Antibody Fv variants at the surface of a Bacillota ferredoxin

The target was ferredoxin from Bacillota, possibly a single domain of the protein: MKMSIGEKKILFVFGCPNREATVDRLYQVADLIPDPAGRKAVEVLADKLDSEGVEKWYRCFFYNMKLEMEAYYRHKAILNRIVGGSMEVDNDEIDED

The starting antibody Fv had these heavy and light chains, each numbered sequentially: VH: QVQLVQSGAEVKKPGASVKVSCKASGYTFTSYLMHWVRQAPGQGLEWMGRIVVSIGKTKYAPRLQDRVTMTRDTSTSTVYMELSSLRSEDTAVYYCARLNHFSNMNYWGQGTTVTVSS VL: DVVMTQSPLSLPVTLGQPASISCKSSQSLEDTNGNTFLHWFQQRPGQSPRRLIYKASDRDSGVPDRFSGSGSGTDFTLKISRVEAEDVGVYYCMQDRVPPLTFGQGTRLEIK

Folding the sequences together gives this model.
Amino acid sequence: MKMSIGEKKILFVFGCPNREATVDRLYQVADLIPDPAGRKAVEVLADKLDSEGVEKWYRCFFYNMKLEMEAYYRHKAILNRIVGGSMEVDNDEIDED
Amino acid sequence: QVQLVQSGAEVKKPGASVKVSCKASGYTFTSYLMHWVRQAPGQGLEWMGRIVVSIGKTKYAPRLQDRVTMTRDTSTSTVYMELSSLRSEDTAVYYCARLNHFSNMNYWGQGTTVTVSS
Amino acid sequence: DVVMTQSPLSLPVTLGQPASISCKSSQSLEDTNGNTFLHWFQQRPGQSPRRLIYKASDRDSGVPDRFSGSGSGTDFTLKISRVEAEDVGVYYCMQDRVPPLTFGQGTRLEIK
């Protein structure tokens, strides 16, 4: 399954290794999002994970995605330290979901 | 103010079906999941399932999966729980509840007593 | 299914005294992402249940601060610092880590 960086950020914060629990958590997160487009994006992600066949690979995907996102944030933190206090680039802005 | 108002008590015979309604008010009905929980006399709480109200998707407790159906009607802001092939052990108070893992608010219906007796 | 075991099942308490209720789960209710999946409910006599504590330690809106939750892994505790007459009822723990959602068998709190 192909996922955007925005979807991976949502999963990194709200997901867990259990697929069924993650689906339910994402629907509950969507309930709290006031922006309709953001709500729909989270609902679509929940639906993708609730589809047939996802259970077979979800747990492995989650751990790999978690490692990927940990490295992503670690490298972002290193770049911010090298650039210093003069300017900070928010990589989240280049991932327009 | 948020309210969940359930339908009245039911008396049923074994083998029949019951359909309990839960009418929501005071919030955007399609924005929240609805859970159903039951409690047999003198017993604890048993989760029956939940419905994603916005899209109608359901998940049921495996023990009840063959007999339970949850639906919603967005035009009347009402969620329904139907339990078929009733047995005496289905005698319980049935609750609808709006629960959320990430919210500090929860709401429960007043409960609907279903009695299954011959 | 995750089994939730409460102790004690019956808890007589003197007004104004503390009370403590234990909940143990058959598997961890914390994951490697730091999530906690343990919640506490109260049911007063003749009333619907209500949630008091979610995510082990966060109080629901309108819940008095005399209620507190703690614990980790498989062991969780609900505490009432000073029991009041309105606290009479049955208390349930519940988990939402592994569907189906499961409750403990309940702890009946009574005033001596």

All structures were computer models, and the effects on binding were predicted from those models rather than measured.

The first step, heavy L99A, was predicted to impair binding severely. Heavy Leu99 had only grazed target Gln28, yet with alanine no reliable complex could be modelled. So slight a contact did not explain the loss, although the leucine may have supported the CDR-H3 loop from within. The starting design remained the template.

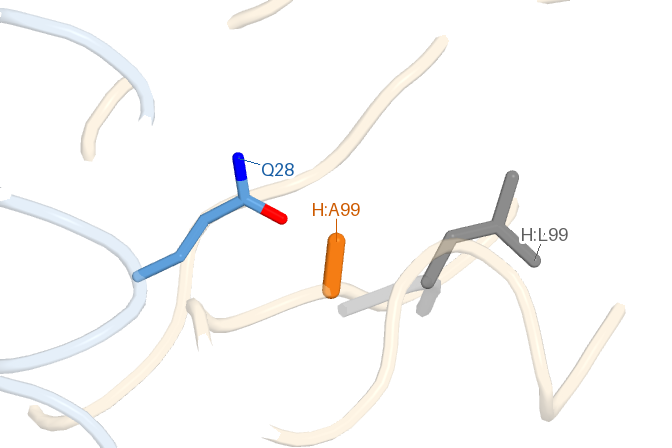
Heavy L99A near target Gln28, with the old side chain in gray, the new one in orange and target residues in blue. Dashes in these pictures mark polar contacts in a single prediction; only those that persist from model to model count as bonds in the text.

Heavy R50K with heavy N100I caused a large decrease in predicted affinity. In the template, heavy Arg50 formed a salt bridge with target Asp24, while heavy Asn100 hydrogen-bonded to the backbone of target Gln28 and lay against Gln28 and Leu32. The variant had no dependable pose. An isoleucine side chain cannot make that hydrogen bond, and lysine keeps the charge of arginine without its geometry, so either mutation could have contributed.

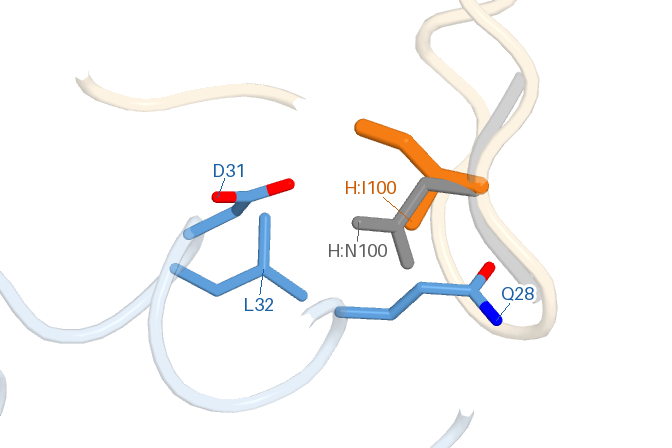
Heavy N100I beside target Gln28, Asp31 and Leu32.

Combining heavy I55V and heavy N100D was also expected to reduce affinity sharply. Heavy Ile55 had rested on target Tyr27, which the shorter valine might not reach. Aspartate at heavy position 100 lacked the amide donor of asparagine and would bring negative charge near target Asp31. Both explanations remained tentative, since the pair yielded no convincing complex.

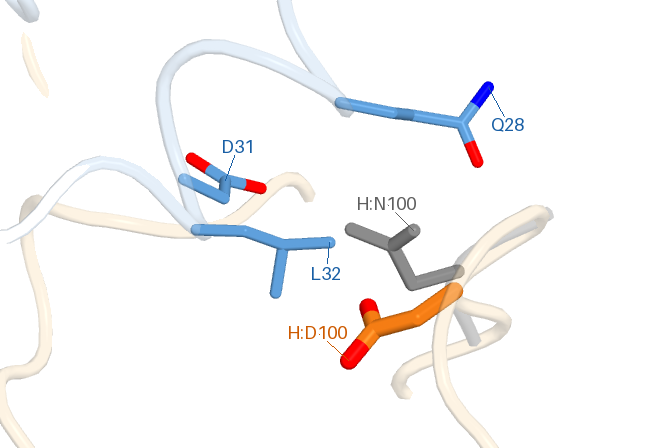
Heavy N100D with target Gln28, Asp31 and Leu32.

With heavy S54T and light N33R, predicted affinity fell steeply. Heavy Ser54 had hydrogen-bonded to target Glu43, and light Asn33 to target Lys66 and the backbone of Phe12 and Gly15. The variant could not be placed with confidence. A long, cationic arginine plausibly fitted badly so close to backbone and a lysine, but its effect was not separated from that of the threonine.

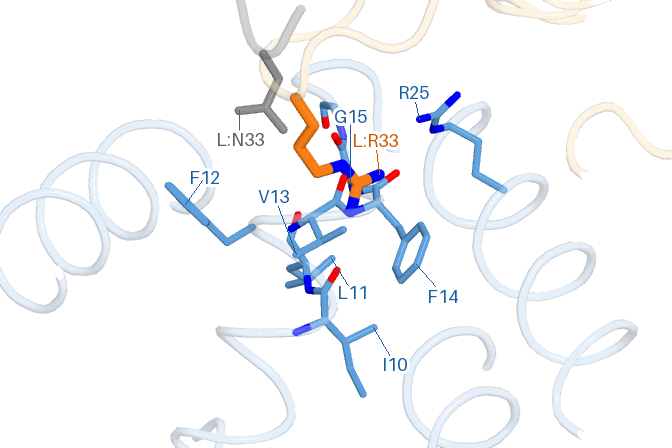
Light N33R with the target segment from Ile10 to Cys16 and target Arg25.

Light T32W was predicted to improve binding and was carried forward. The threonine had made hydrogen bonds to target Lys66, whereas the tryptophan packed against target Phe12, Cys16, Phe62 and Lys66. Covering this largely nonpolar patch with an indole ring probably outweighed both the lost bonds and a new, close approach of light Arg97 to the like-charged target Arg25.

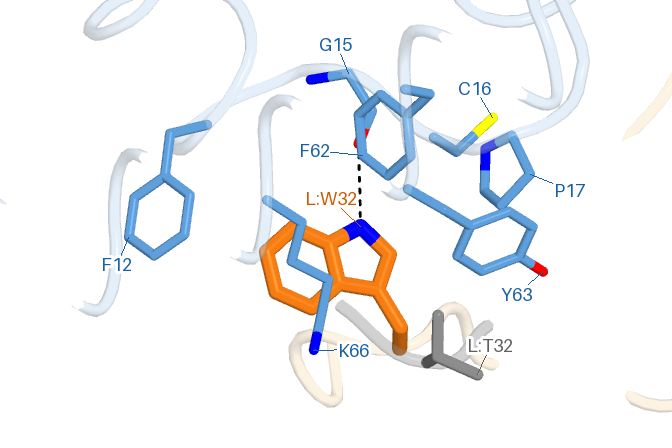
Light T32W among target residues including Phe12, Cys16, Phe62 and Lys66.

On the new template, heavy S103T and light F37Y left predicted affinity essentially unchanged and were not kept. Light Tyr37 preserved the packing of phenylalanine on target Arg25 and added a hydrogen bond to it. Heavy Thr103, however, largely gave up the contact that serine had made with target Leu32, which also exchanged heavy Asn100 for heavy Phe102 as a neighbour. Gains and losses may have cancelled.

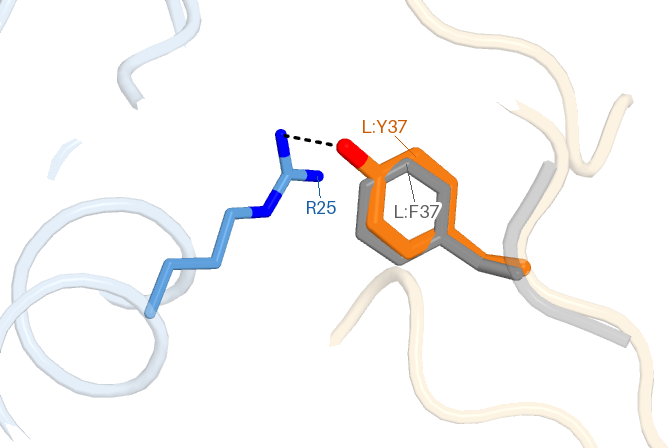
Light F37Y next to target Arg25.

The next step paired heavy S31N with light R97Q and was expected to enhance affinity, so both entered the template. Heavy Ser31 had made a backbone hydrogen bond with target Arg39; asparagine both bonded to that residue and packed against it. Light Gln97 only brushed target Ala21 and Arg25, but the mutation removed the positive charge beside the latter. Closer packing, relief of repulsion or both could have accounted for the gain, which came despite the loss of a salt bridge between heavy Lys59 and target Asp24.

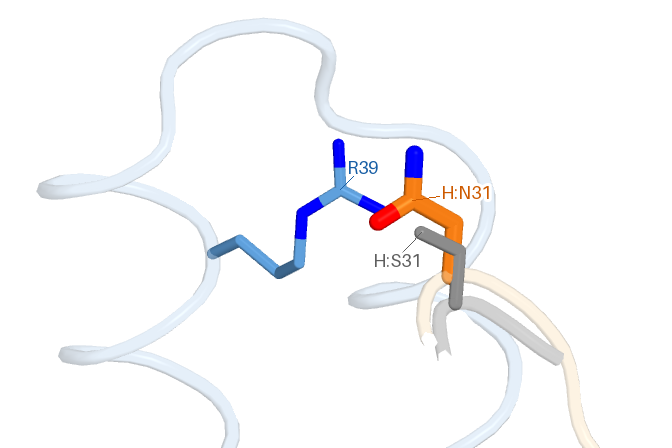
Heavy S31N next to target Arg39.

Predicted affinity decreased with heavy L33D. The leucine had packed against target Tyr27 and Gln28. Aspartate retained the backbone hydrogen bond to target Asp31 but lost the packing and set its own negative charge near that acid, which also lost its bond to heavy Asn100. The site appeared to suit a hydrophobic side chain better.

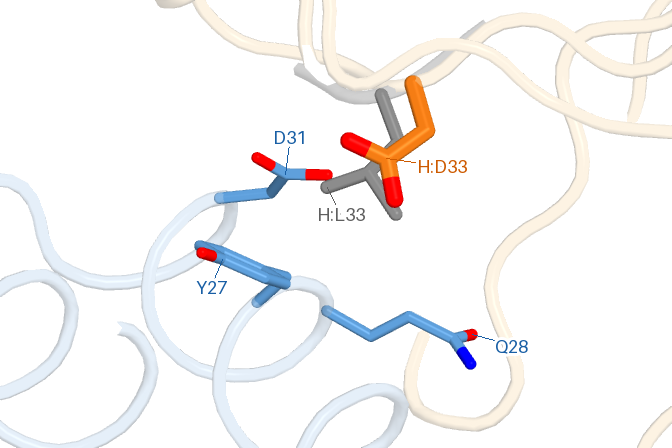
Heavy L33D with target Tyr27, Gln28 and Asp31.

Together, heavy N31K and light P99E were predicted to impair binding greatly, and no trustworthy pose emerged. Heavy Asn31 had engaged target Arg39, and light Pro99 had lain against target Glu20 and Asp24. Each mutation would therefore bring like charges together, and replacing proline might also have loosened CDR-L3.

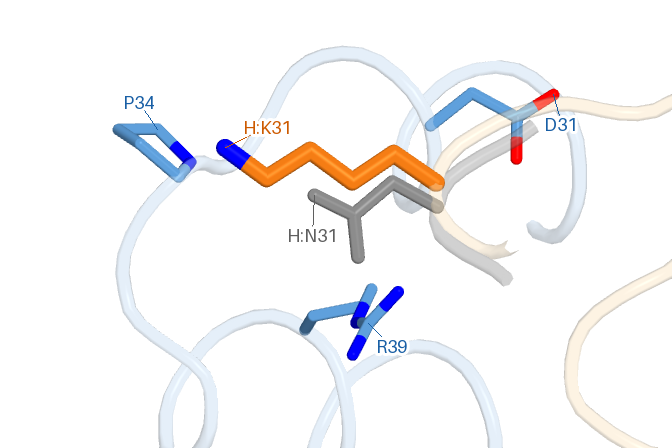
Heavy N31K with target Asp31, Pro34 and Arg39.

Heavy L99D produced a large drop in predicted affinity. As with alanine, no well-defined complex was obtained, although the leucine made only marginal contact with target Gln28. That both a small and a charged replacement fared so poorly suggested a structural need for hydrophobic bulk here.

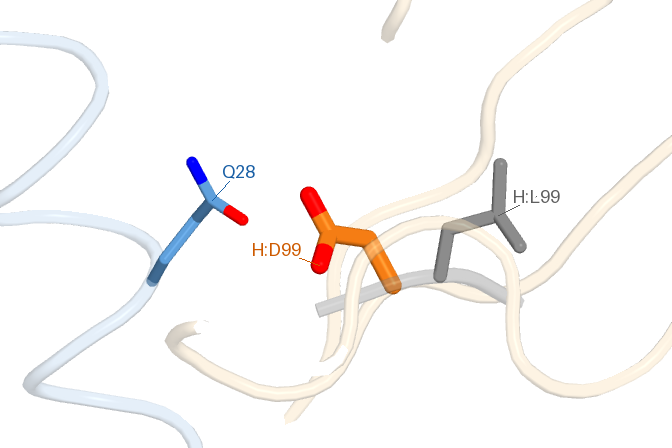
Heavy L99D near target Gln28.

Light D31R made no appreciable difference to predicted binding and was set aside. The aspartate had formed a salt bridge with target Arg25, whereas arginine found no stable partner. Among other shifts, heavy Lys59 regained its salt bridge with target Asp24, which may have compensated.

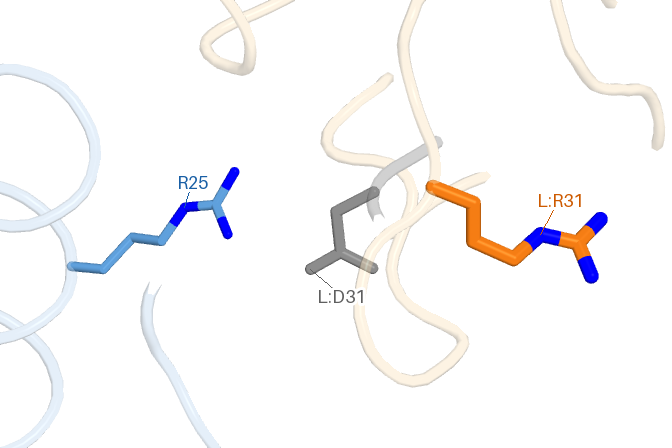
Light D31R near target Arg25.

Heavy N100S was expected to reduce affinity greatly. In the template, the asparagine hydrogen-bonded to target Asp31 and the backbone of Gln28, while serine scarcely reached Gln28. This step isolated a position previously changed only in pairs. Consistent with the isoleucine and aspartate variants, it suggested that both the length and the hydrogen-bond donor of asparagine mattered.

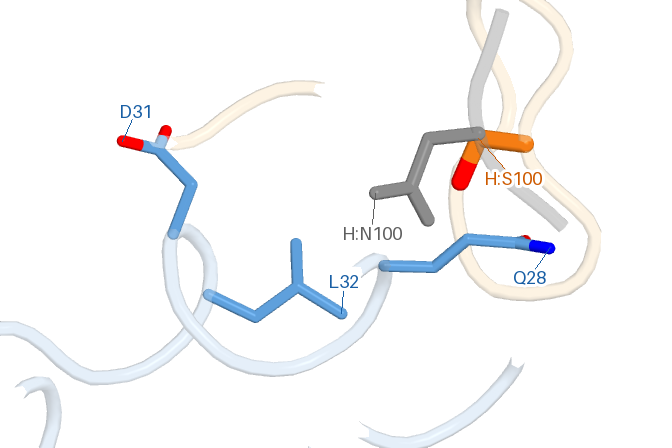
Heavy N100S beside target Gln28, Asp31 and Leu32.

Introducing heavy L33E with heavy S54Y lowered predicted affinity drastically and left the binding mode unresolved. Glutamate, like aspartate before it, would replace the leucine on target Tyr27 and Gln28 with a negative charge near target Asp31. Tyrosine may also have been too bulky where heavy Ser54 had bonded to target Glu43.

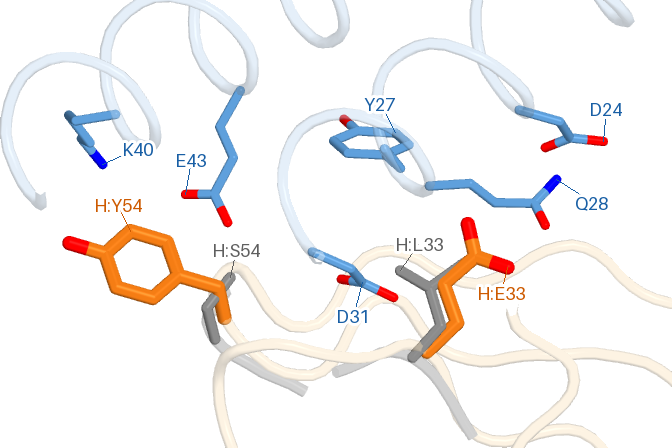
Heavy L33E and heavy S54Y with target Asp24, Tyr27, Gln28, Asp31, Lys40 and Glu43.

Heavy N31W and heavy I55W were jointly predicted to impair binding. Heavy Trp31 kept contact with target Arg39, now bonding through backbone, and also reached Pro34. Heavy Trp55 left target Tyr27, where isoleucine had rested, to lie along Glu43, Val44 and Asp47 and hydrogen-bond to Glu43. These added contacts did not explain the decrease, though covering acidic residues with a large ring may have carried a desolvation cost.

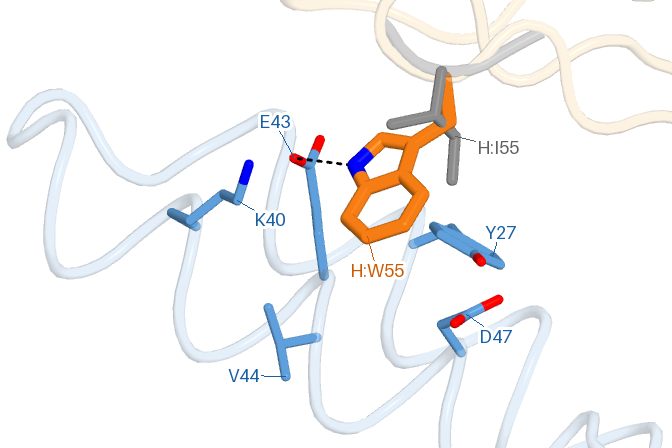
Heavy I55W with target Tyr27, Lys40, Glu43, Val44 and Asp47.

Heavy Y32G gave a large increase in predicted affinity and was adopted. The tyrosine had packed against target Asp31, while glycine made only faint contact with Tyr27 and Asp31. Elsewhere, heavy Leu33 gained packing on target Asp24 and heavy Lys57 bonded to the backbone of target Asp50. Against this, heavy Leu33 and Ser54 lost their hydrogen bonds to target Asp31 and Glu43, heavy Ile55 left target Tyr27, and heavy Lys59 approached the like-charged target Arg19. The contacts alone did not account for so large a gain; removing the ring may have let the heavy chain settle more favourably.

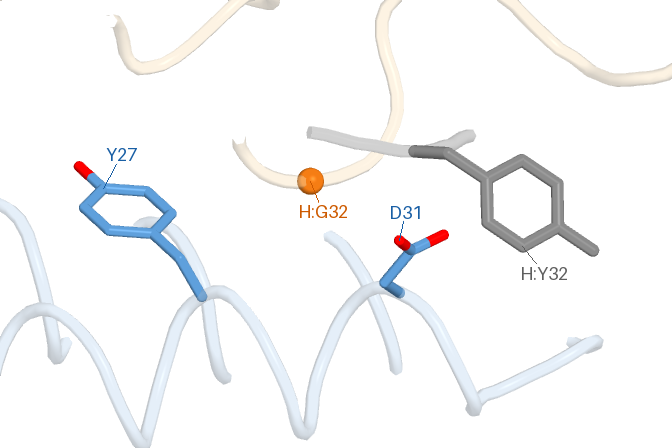
Heavy Y32G with target Tyr27 and Asp31.

Heavy N31L was predicted to be roughly neutral, and asparagine was retained. Leucine kept the packing on target Arg39 without the hydrogen bond, suggesting that the bond was dispensable in this template.

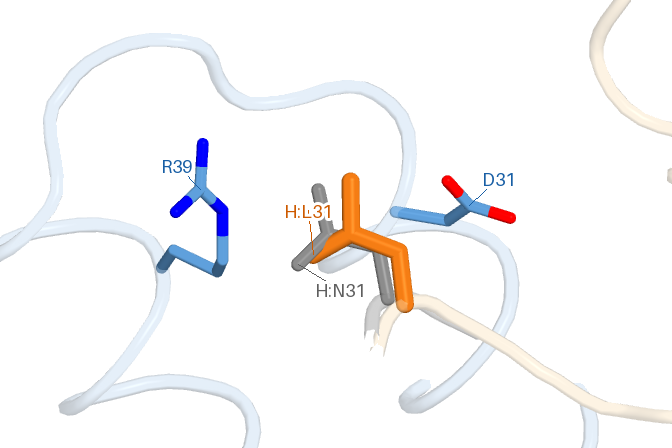
Heavy N31L with target Asp31 and Arg39.

The best design of the series thus carried heavy S31N and Y32G with light T32W and R97Q. Its interface was modelled with confidence, and its predicted affinity was far above that of the starting Fv: VH: QVQLVQSGAEVKKPGASVKVSCKASGYTFTNGLMHWVRQAPGQGLEWMGRIVVSIGKTKYAPRLQDRVTMTRDTSTSTVYMELSSLRSEDTAVYYCARLNHFSNMNYWGQGTTVTVSS VL: DVVMTQSPLSLPVTLGQPASISCKSSQSLEDWNGNTFLHWFQQRPGQSPRRLIYKASDRDSGVPDRFSGSGSGTDFTLKISRVEAEDVGVYYCMQDQVPPLTFGQGTRLEIK

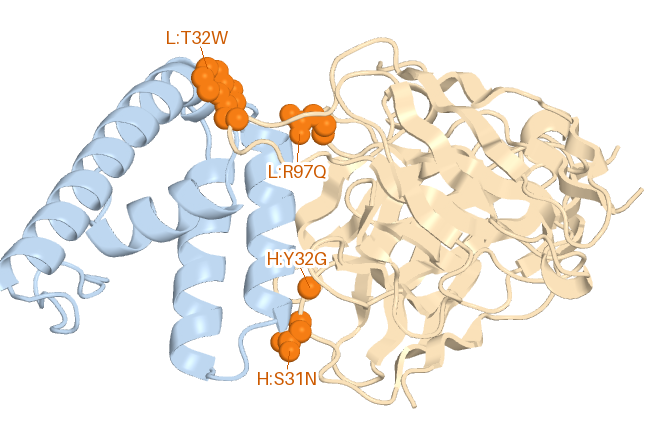
The whole final complex, with the target in pale blue, the binder in pale orange and the side chains that differ from the start as orange spheres.

Overall, the predictions favoured a CDR-H3 with asparagine at heavy position 100, bonded to the backbone of target Gln28, and leucine at heavy 99, probably as internal support. In CDR-H1 they favoured a hydrophobic side chain at heavy 33 against target Tyr27, glycine over tyrosine at heavy 32, and a medium-sized neutral residue at heavy 31 against target Arg39. The preferred light chain placed a large aromatic at position 32, which in the best design met target Pro17, Phe62 and Tyr63. On the weaker evidence of paired mutations, it also had asparagine at light 33, bonded to target backbone, and neutral glutamine at light 97 beside target Arg25.

The modelled interface further rested on heavy Phe102, packed among target Phe14, Arg25, Gln28 and Val29, and on salt bridges from heavy Arg50 to target Asp24 and from heavy Lys57 to target Asp47 and Asp50, although none of these positions was tested alone. The predictions disfavoured acids at heavy 33 and every replacement tried at heavy 99 and 100. The paired mutations also argued, less directly, against tryptophans at heavy 31 and 55 together, and against bringing like charges towards the target at heavy 31, light 33 or light 99.